# Reading a nanobody interface on a RelE/ParE family toxin

One glutamate stands out on our target, a type II toxin-antitoxin system RelE/ParE family toxin from Lentilactobacillus kefiri. It projects from a helix, and the starting nanobody's CDR2 loop wraps it in hydrogen bonds. All structures and outcomes here are computed, and experiments might tell a different story.

Target sequence: MEKYELLYTDSFANSLDTFISDWKKLKLSQKKIDQYVQKIFELVHSLEYFSDRFADVTDLYQFDQRTRRILIGRQYAIMYRVDQKSRRVYVGSLVSQTQMNFKF

Starting nanobody: QVQLVETGGGSVQAGDSLTLSCAASERIISNYFLGWYRQVPGKEREPVAALLALSGITNYADSVEGRFTISRDNAKNTMYLRMSSLKPEDTAVYYCAAFDPSSRRSSLSYWGQGTQVTVSS

Computed backbone of the complex, before any changes:
């Protein structure tokens, strides 16, 4: 496999900020919040070389473009898309696993 | 600063096994994203195996899955690549790498100098 460039979308940045804010409102410790963020970035960084390893959820969520999903425990997921021609990975929204309607 | 040193390379016959070691100079990196990469002269460096310590996931290149195993011994601060059923196509310089997942950088942060593996038919 060849190295892919990671591109972070506004959806990823905004959803991450929202989840961090919500975790603070729920009184999670800064240590626990940091652990979640570290795990998120560990998974996202693995996509530079292993972008084809996570489930294709295009049909599951009825996306109009091929979309893959990284599960984070039982509660969260990260959406991403791969452009093989340009060797780019677009990192989309961080979402709750129970969420049915969301933007990439 | 983390320094990584690969050992265990050498020349073997097709079908043999070989284990590479990657010793780290710092003990504080037990949470790092760890990987093995290889390079044939004139080609791009390619991934072989990754260990996502925080997520508990291992990933392998298709060409080595079922034959190679990445592992770590945290007490020794050492990563391993056990290679079995070696093929001539596995001939390359093997590099270990480590990335601090708390870093905002999107690339691996630390690389070893490499160790040569040569597999004869």
């Amino acid at each position: 496999m060849e190295k892919y460039e990671l591109l972070y979308t506004d959806s990823f940045a905004n959803s991450l900020d929202t989840f961090i804010s919500d975790w603070k409102k729920l009184k999670l410790s800064q240590k626990k919040i940091d652990q979640y963020v570290q795990k998120i970035f560990e998974l996202v960084h693995s996509l530079e070389y292993f972008s084809d390893r996570f489930a294709d959820v295009t049909d599951l969520y009825q996306f109009d473009q091929r979309t893959r999903r990284i599960l984070i425990g039982r509660q969260y997921a990260i959406m991403y898309r791969v452009d093989q021609k340009s060797r780019r990975v677009y990192v989309g929204s961080l979402v709750s696993q129970t969420q049915m309607n969301f933007k990439f | 600063q983390v320094q990584l040193v690969e050992t265990g390379g050498g020349s073997v016959q097709a079908g043999d096994s070989l284990t590479l070691s990657c010793a780290a100079s710092e003990r504080i990196i037990s949470n790092y994203f760890l990987g093995w990469y290889r390079q044939v002269p004139g080609k791009e460096r390619e991934p072989v195996a990754a260990l996502l310590a925080l997520s508990g996931i291992t990933n392998y290149a298709d060409s080595v899955e079922g034959r190679f195993t990445i592992s770590r011994d945290n007490a020794k601060n050492t990563m391993y690549l056990r290679m079995s059923s070696l093929k001539p196509e596995d001939t390359a310089v093997y590099y270990c790498a480590a990335f601090d997942p708390s870093s905002r950088r999107s690339s691996l942060s630390y690389w070893g100098q490499g160790t040569q593996v040569t597999v004869s038919s």

Numbering runs sequentially along each chain, without an antibody scheme. The glutamate is target Glu42, held by the backbone of binder residues 53 to 55 and the Ser55 side chain. Further along, the target's Tyr49 and Phe50 meet the nanobody framework, and its Arg53 pairs with binder Asp62. Every replacement is made in the nanobody, and each trial is compared with the parent, the best design so far.

## Trial 1

Q: What does Asn59Gln do in CDR2?

A: It is predicted to be deleterious. Asn59 rests on target Phe50, whereas the glutamine variant cannot be placed with confidence, leaving no contacts to explain the result.

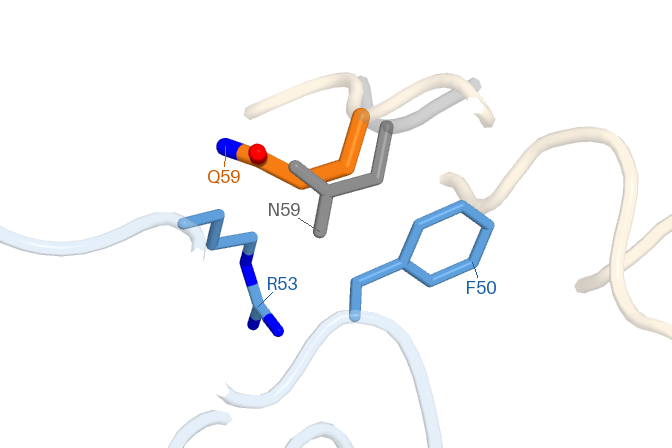
Asn59Gln near Phe50 and Arg53, with the old side chain gray, the new one orange and target residues blue. Only one of the repeated predictions is pictured each time, with dashes for its possible hydrogen bonds; the text follows the consensus of the predictions, so the two can differ.

## Trial 2

Q: What if Asn59Gln comes with Phe33Ala in CDR1 and Ser106Lys in CDR3?

A: Predicted affinity is much higher, and this becomes the parent. Gln59 lies against target Phe50, and Lys106, like the serine, only grazes target His45. Ala33 gives up the ring's contact with target Ser46 and brushes Glu42. Binder Leu54 gains target Lys39, while binder Phe99 leaves His45. Removing a bulky ring may let the loops settle, but no replacement can be credited alone.

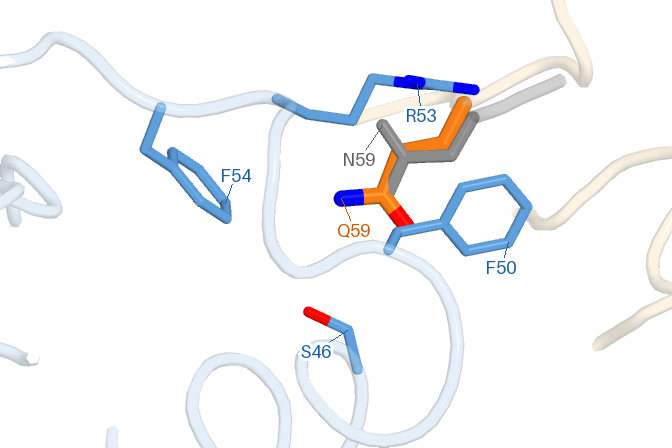
Asn59Gln with target Ser46, Phe50, Arg53 and Phe54.

## Trial 3

Q: How do Leu54Lys, Thr58Ala and Gln59Asn fare in CDR2?

A: They greatly underperform in silico, with no reliable pose. In the parent, Thr58 makes no lasting contact, while Leu54 covers target Gln38, Lys39 and Glu42. A lysine there might be repelled by Lys39, though the other replacements could also matter.

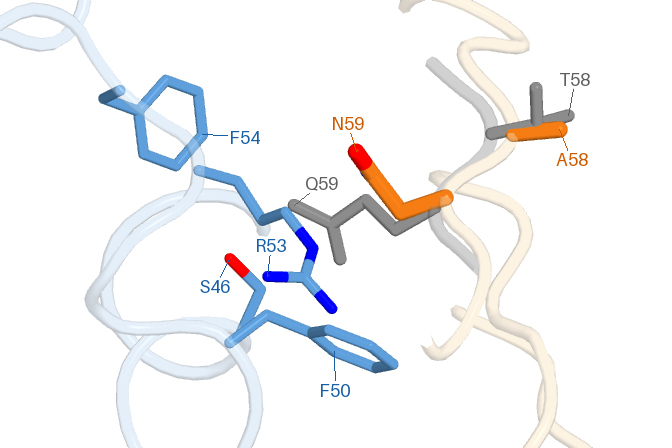
Gln59Asn and Thr58Ala, overlaid on the parent's pose, near target Phe50, Arg53 and Phe54.

## Trial 4

Q: What follows from Ala53Ser in CDR2 and Arg105Thr in CDR3?

A: The pair is predicted to boost binding and is carried forward. Residue 53 keeps its backbone hydrogen bond to target Glu42, and neither side chain at 105 touches the target steadily. The contacts do not explain the gain.

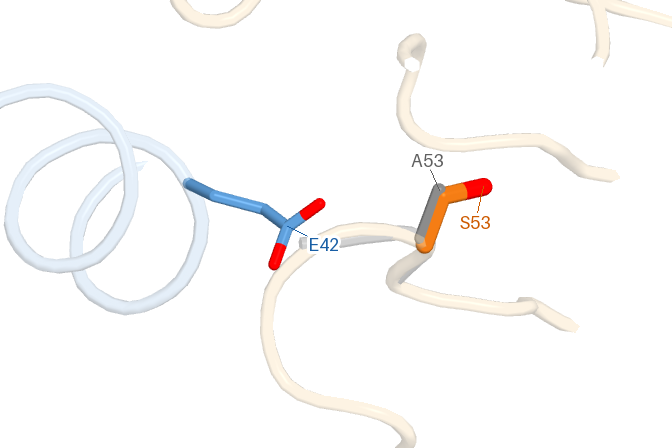
Ala53Ser beside target Glu42.

## Trial 5

Q: What about Gln59Met on its own?

A: It is expected to enhance affinity, and joins the parent. Glutamine reaches only target Phe50, but methionine also lies against Arg53 and Phe54. A flexible, nonpolar chain probably suits these rings and the arginine's hydrocarbon stem better than an amide does. In CDR3, Thr105 gains a backbone hydrogen bond to target Tyr8, and Ser107 settles against target His45.

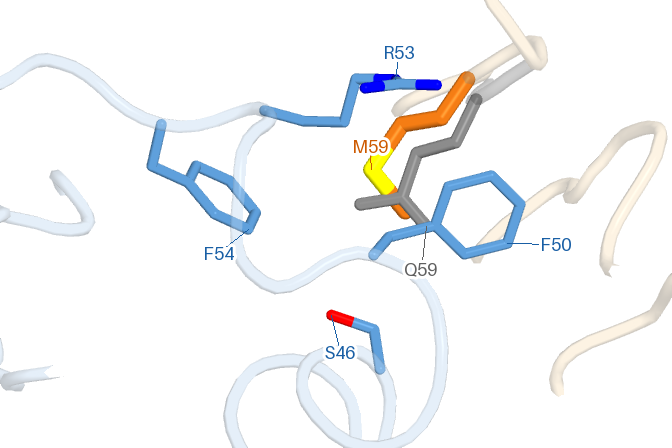
Gln59Met with target Ser46, Phe50, Arg53 and Phe54.

## Trial 6

Q: How does CDR3 respond to Arg104Ser and Ser107Asp?

A: Predicted affinity is far lower. Arg104 lies along target Val37 and Phe41 and forms a backbone hydrogen bond to His45; serine retains only Phe41. Ser107 touches His45 and hydrogen-bonds to target Glu48, whereas aspartate loses both, plausibly through repulsion between the acids. The Thr105 bond to target Tyr8 also goes.

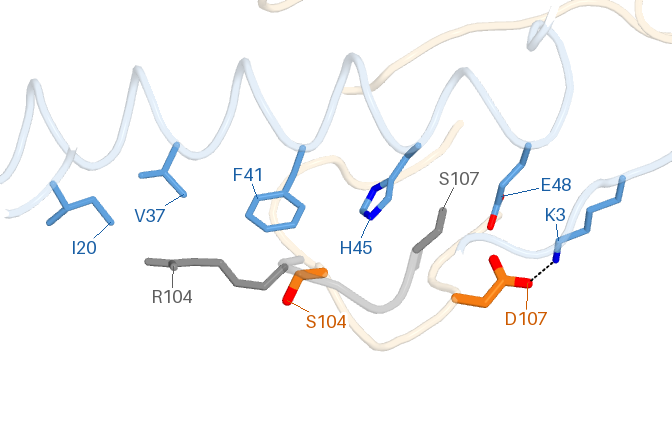
Arg104Ser and Ser107Asp with target Val37, Phe41, His45 and Glu48.

## Trial 7

Q: What happens with Ala50Phe in CDR2, plus Arg104Val and Thr105Tyr?

A: The variant underperforms in silico. Binder residue 50 still meets target Phe50. Tyr105 spreads over target Tyr8, Phe12 and Phe41 but lacks the backbone bond to Tyr8, and Val104 misses target Val37. Framework Glu44 also loses its salt bridge to target Arg87. The added aromatic contact apparently fails to cover these losses.

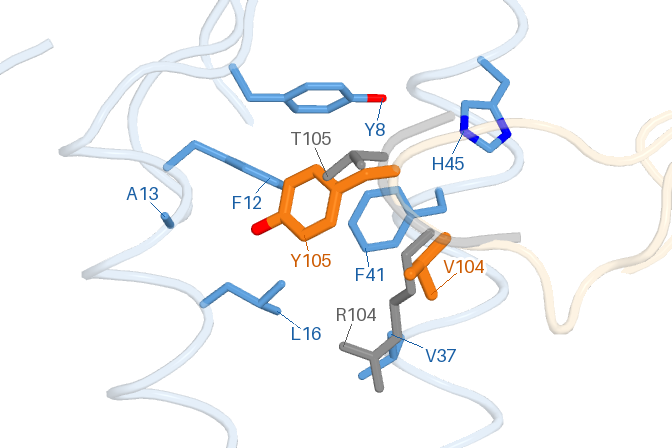
Thr105Tyr and Arg104Val with target Tyr8, Phe12, Val37 and Phe41.

## Trial 8

Q: And Ala33Arg, Ile57Val and Arg104Ser together?

A: They are predicted to diminish binding. Arg33 adds target His45 to its Glu42 contact, but forms no salt bridge. Val57 in CDR2 loses a faint touch on target Leu43. Ser104 keeps the backbone bond to His45 while leaving target Val37 and Phe41, suggesting that arginine's length matters. Thr105 again loses its bond to target Tyr8.

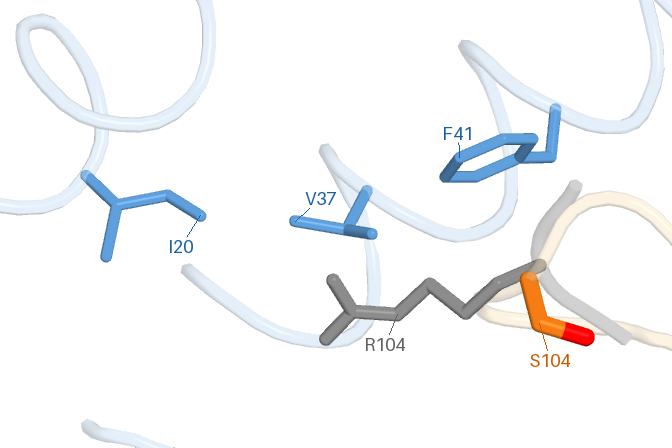
Arg104Ser with target Ile20, Val37 and Phe41.

## Trial 9

Q: What do Ile57Met, Ser102Tyr and Thr105Asn bring?

A: A large reduction in affinity is expected, and the pose is uncertain. In the parent, Ile57 and Ser102 merely skim target Leu43 and Gln38, while Thr105 holds target Tyr8. Tyrosine may crowd CDR3, but the cause is unresolved.

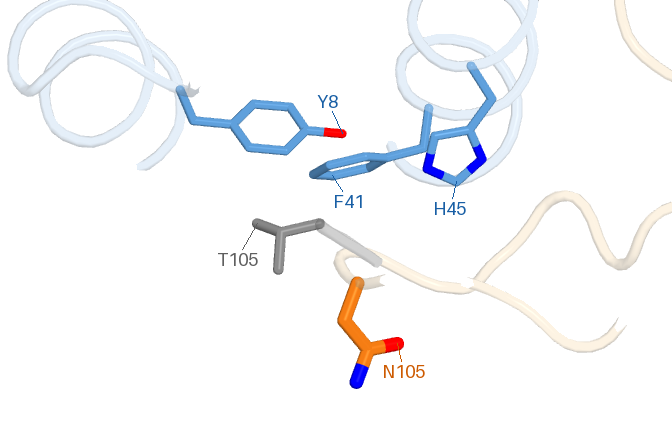
Thr105Asn near target Tyr8, Phe41 and His45.

## Trial 10

Q: Where do Ser53Ile, Ser103Tyr and Thr105Ser lead?

A: They are predicted to be strongly deleterious. The nanobody shifts, though Ile53 keeps the backbone bond to target Glu42. Tyr103 lies on target Val37 and Phe41, where serine only brushed Phe41 and His45. Binder Arg104 loses Phe41, and Ser105 leaves target Tyr8. The new ring may be displacing its neighbour.

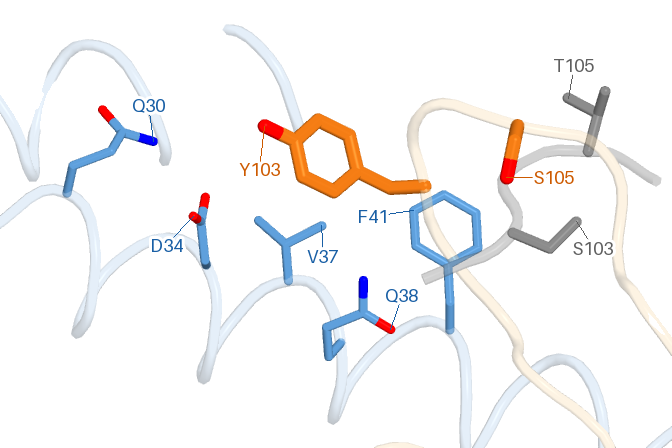
Ser103Tyr and Thr105Ser near target Val37, Gln38 and Phe41, with the parent overlaid on the new pose.

## Trial 11

Q: What is the effect of Ser53Thr, Met59Thr and Arg104Ser?

A: Predicted affinity falls sharply, and no trustworthy pose emerges. Met59 and Arg104 each cover a nonpolar patch in the parent, and short polar side chains probably cannot reach as far.

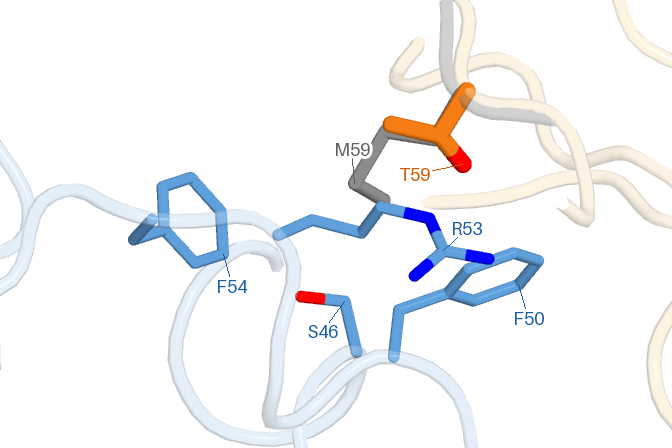
Met59Thr, overlaid on the parent's pose, near target Phe50, Arg53 and Phe54.

## Trial 12

Q: What does Ser103Thr do alone?

A: It is predicted to be neutral, and the parent stays. Both residues lightly touch target Phe41 and His45, so the extra methyl group seems to find room without adding anything.

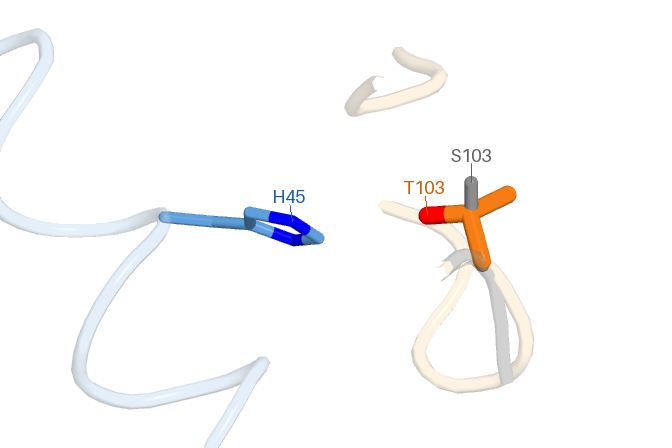
Ser103Thr beside target His45.

## Trial 13

Q: How about Ala33Met with Ser103Phe?

A: The pair underperforms by a wide margin in silico. Met33 trades alanine's contact with target Glu42 for His45 and Ser46, while Phe103 makes no lasting target contact. Extra bulk may fit poorly at either position.

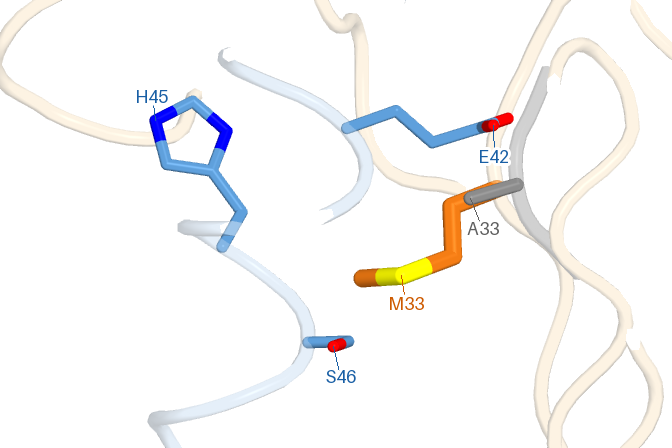
Ala33Met with target Glu42, His45 and Ser46.

## Trial 14

Q: What happens when Met59Asn restores the starting residue?

A: It is expected to reduce affinity. Asparagine keeps target Phe50 but loses Arg53 and Phe54. Like trial 5, this isolated replacement suggests that the patch prefers a long nonpolar chain to an amide.

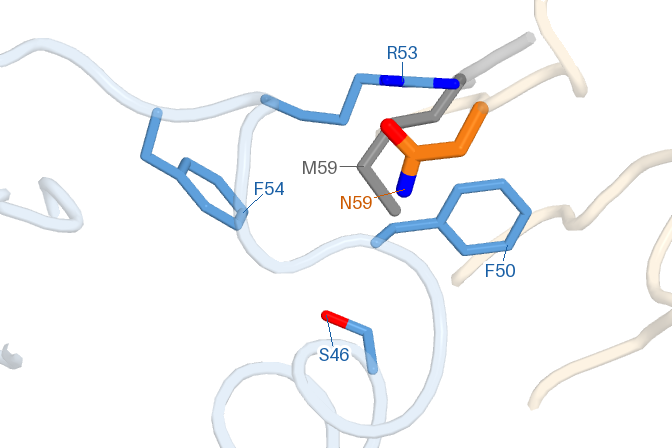
Met59Asn with target Ser46, Phe50, Arg53 and Phe54.

## Trial 15

Q: What comes of Ser53Asp, Ser102Thr and Ser107Asp?

A: They are predicted to diminish binding greatly, and the variant has no dependable pose. In the parent, Ser53 bonds through its backbone to target Glu42, and Ser107 bonds to target Glu48. Each new aspartate would sit near an acid, so repulsion is a reasonable guess.

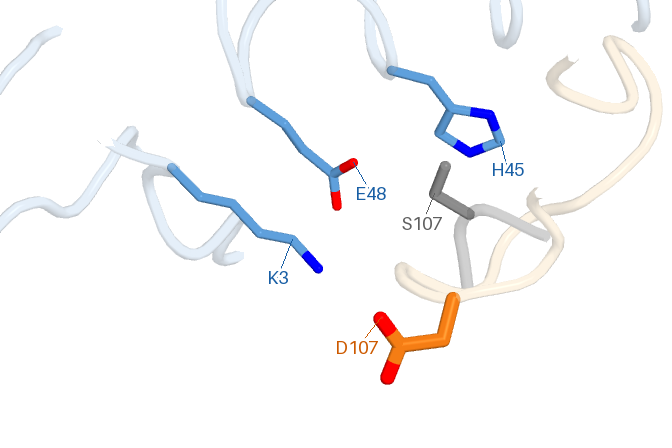
Ser107Asp, overlaid on the parent's pose, near target Lys3, His45 and Glu48.

## Trial 16

Q: How do Leu54Phe and Ser107Arg perform?

A: Predicted affinity is much lower. The new phenylalanine keeps leucine's partners, target Gln38, Lys39 and Glu42, and Arg107 turns the hydrogen bond with target Glu48 into a salt bridge. Thr105 loses its bond to target Tyr8, but otherwise the contacts say little about so large a drop.

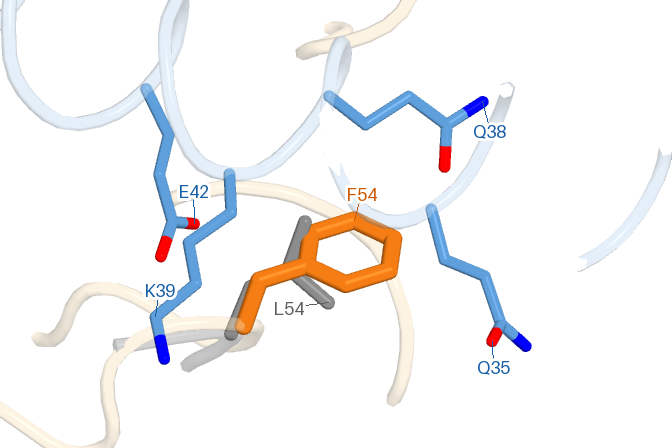
Leu54Phe with target Gln35, Gln38, Lys39 and Glu42.

## Trial 17

Q: What about Ala33Lys, Leu52Arg and Pro101His?

A: The set is predicted to be highly deleterious, and its placement is uncertain. All three parent residues, one from each CDR, press against target Glu42. Positive charge might seem a natural partner, but these larger side chains probably crowd a glutamate already supplied with hydrogen bonds.

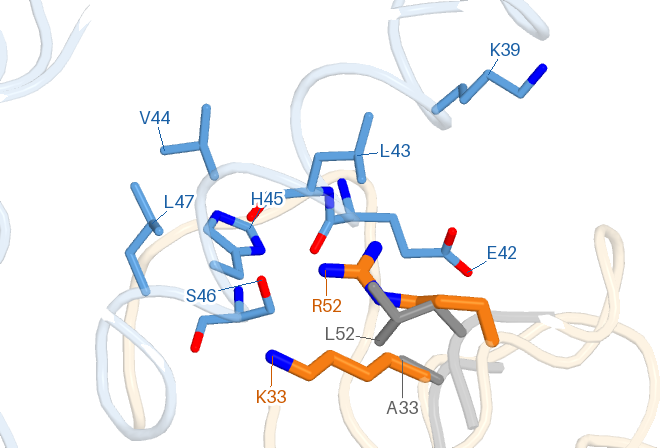
Leu52Arg and Ala33Lys, overlaid on the parent's pose, near target Glu42, Leu43, His45 and Ser46.

## Trial 18

Q: What results from Leu54Ile with Ser103Thr?

A: The pair is expected to reduce affinity substantially. Ile54 keeps leucine's contacts, but Thr103 slips off target His45 and Thr105 loses its bond to target Tyr8. Since Ser103Thr alone is neutral in the predictions, suspicion falls on isoleucine, whose branch near the backbone may fit this loop poorly.

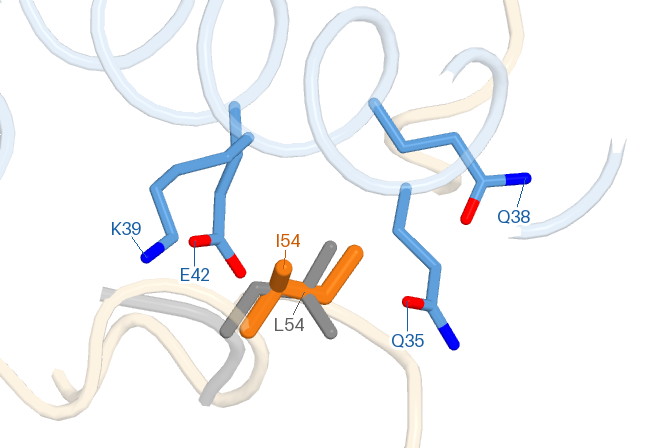
Leu54Ile with target Gln35, Gln38, Lys39 and Glu42.

## What this target wants

The best design is the one made in trial 5, which carries Phe33Ala, Ala53Ser, Asn59Met, Arg105Thr and Ser106Lys. It far outperforms the start in silico, and its modelled interface is confident.

Final nanobody: QVQLVETGGGSVQAGDSLTLSCAASERIISNYALGWYRQVPGKEREPVAALLSLSGITMYADSVEGRFTISRDNAKNTMYLRMSSLKPEDTAVYYCAAFDPSSRTKSLSYWGQGTQVTVSS

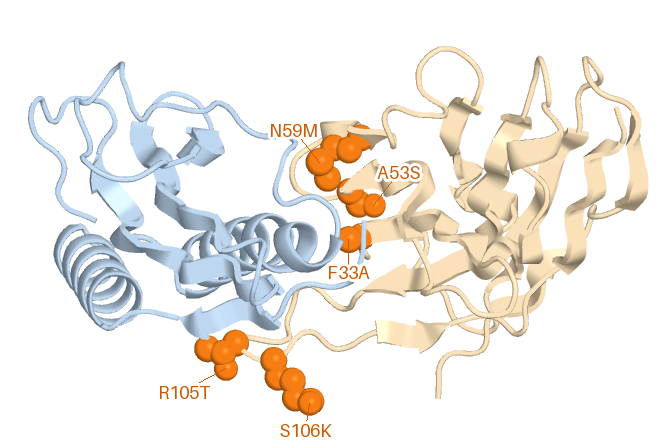
The final complex, with the target pale blue, the binder pale orange and side chains that differ from the start as orange spheres.

Around target Glu42, the predictions favor hydrogen bonds from binder residues 53 to 55, framed by Leu52, Leu54, Pro101 and a small Ala33. Against target Phe50, Arg53 and Phe54, they favor a long, flexible, nonpolar side chain at binder position 59, where methionine is the best isolated gain. The framework supports this with Tyr37, Pro47 and Trp111 on target Tyr49, and with salt bridges from Asp62 to target Arg53 and from Glu44 to target Arg87.

In CDR3, the favored arrangement has a long Arg104 across target Val37 and Phe41, Thr105 bonded through its backbone to target Tyr8, and a small, uncharged Ser107 at target Glu48.

The predictions discourage amides at binder position 59 and, on evidence from combined replacements, acids at 53 or 107, bulk at 33 or 103, a shorter residue at 104 and substitutes for Leu54. An extra aromatic contact or salt bridge is no guarantee of a predicted gain when existing bonds are lost along the way.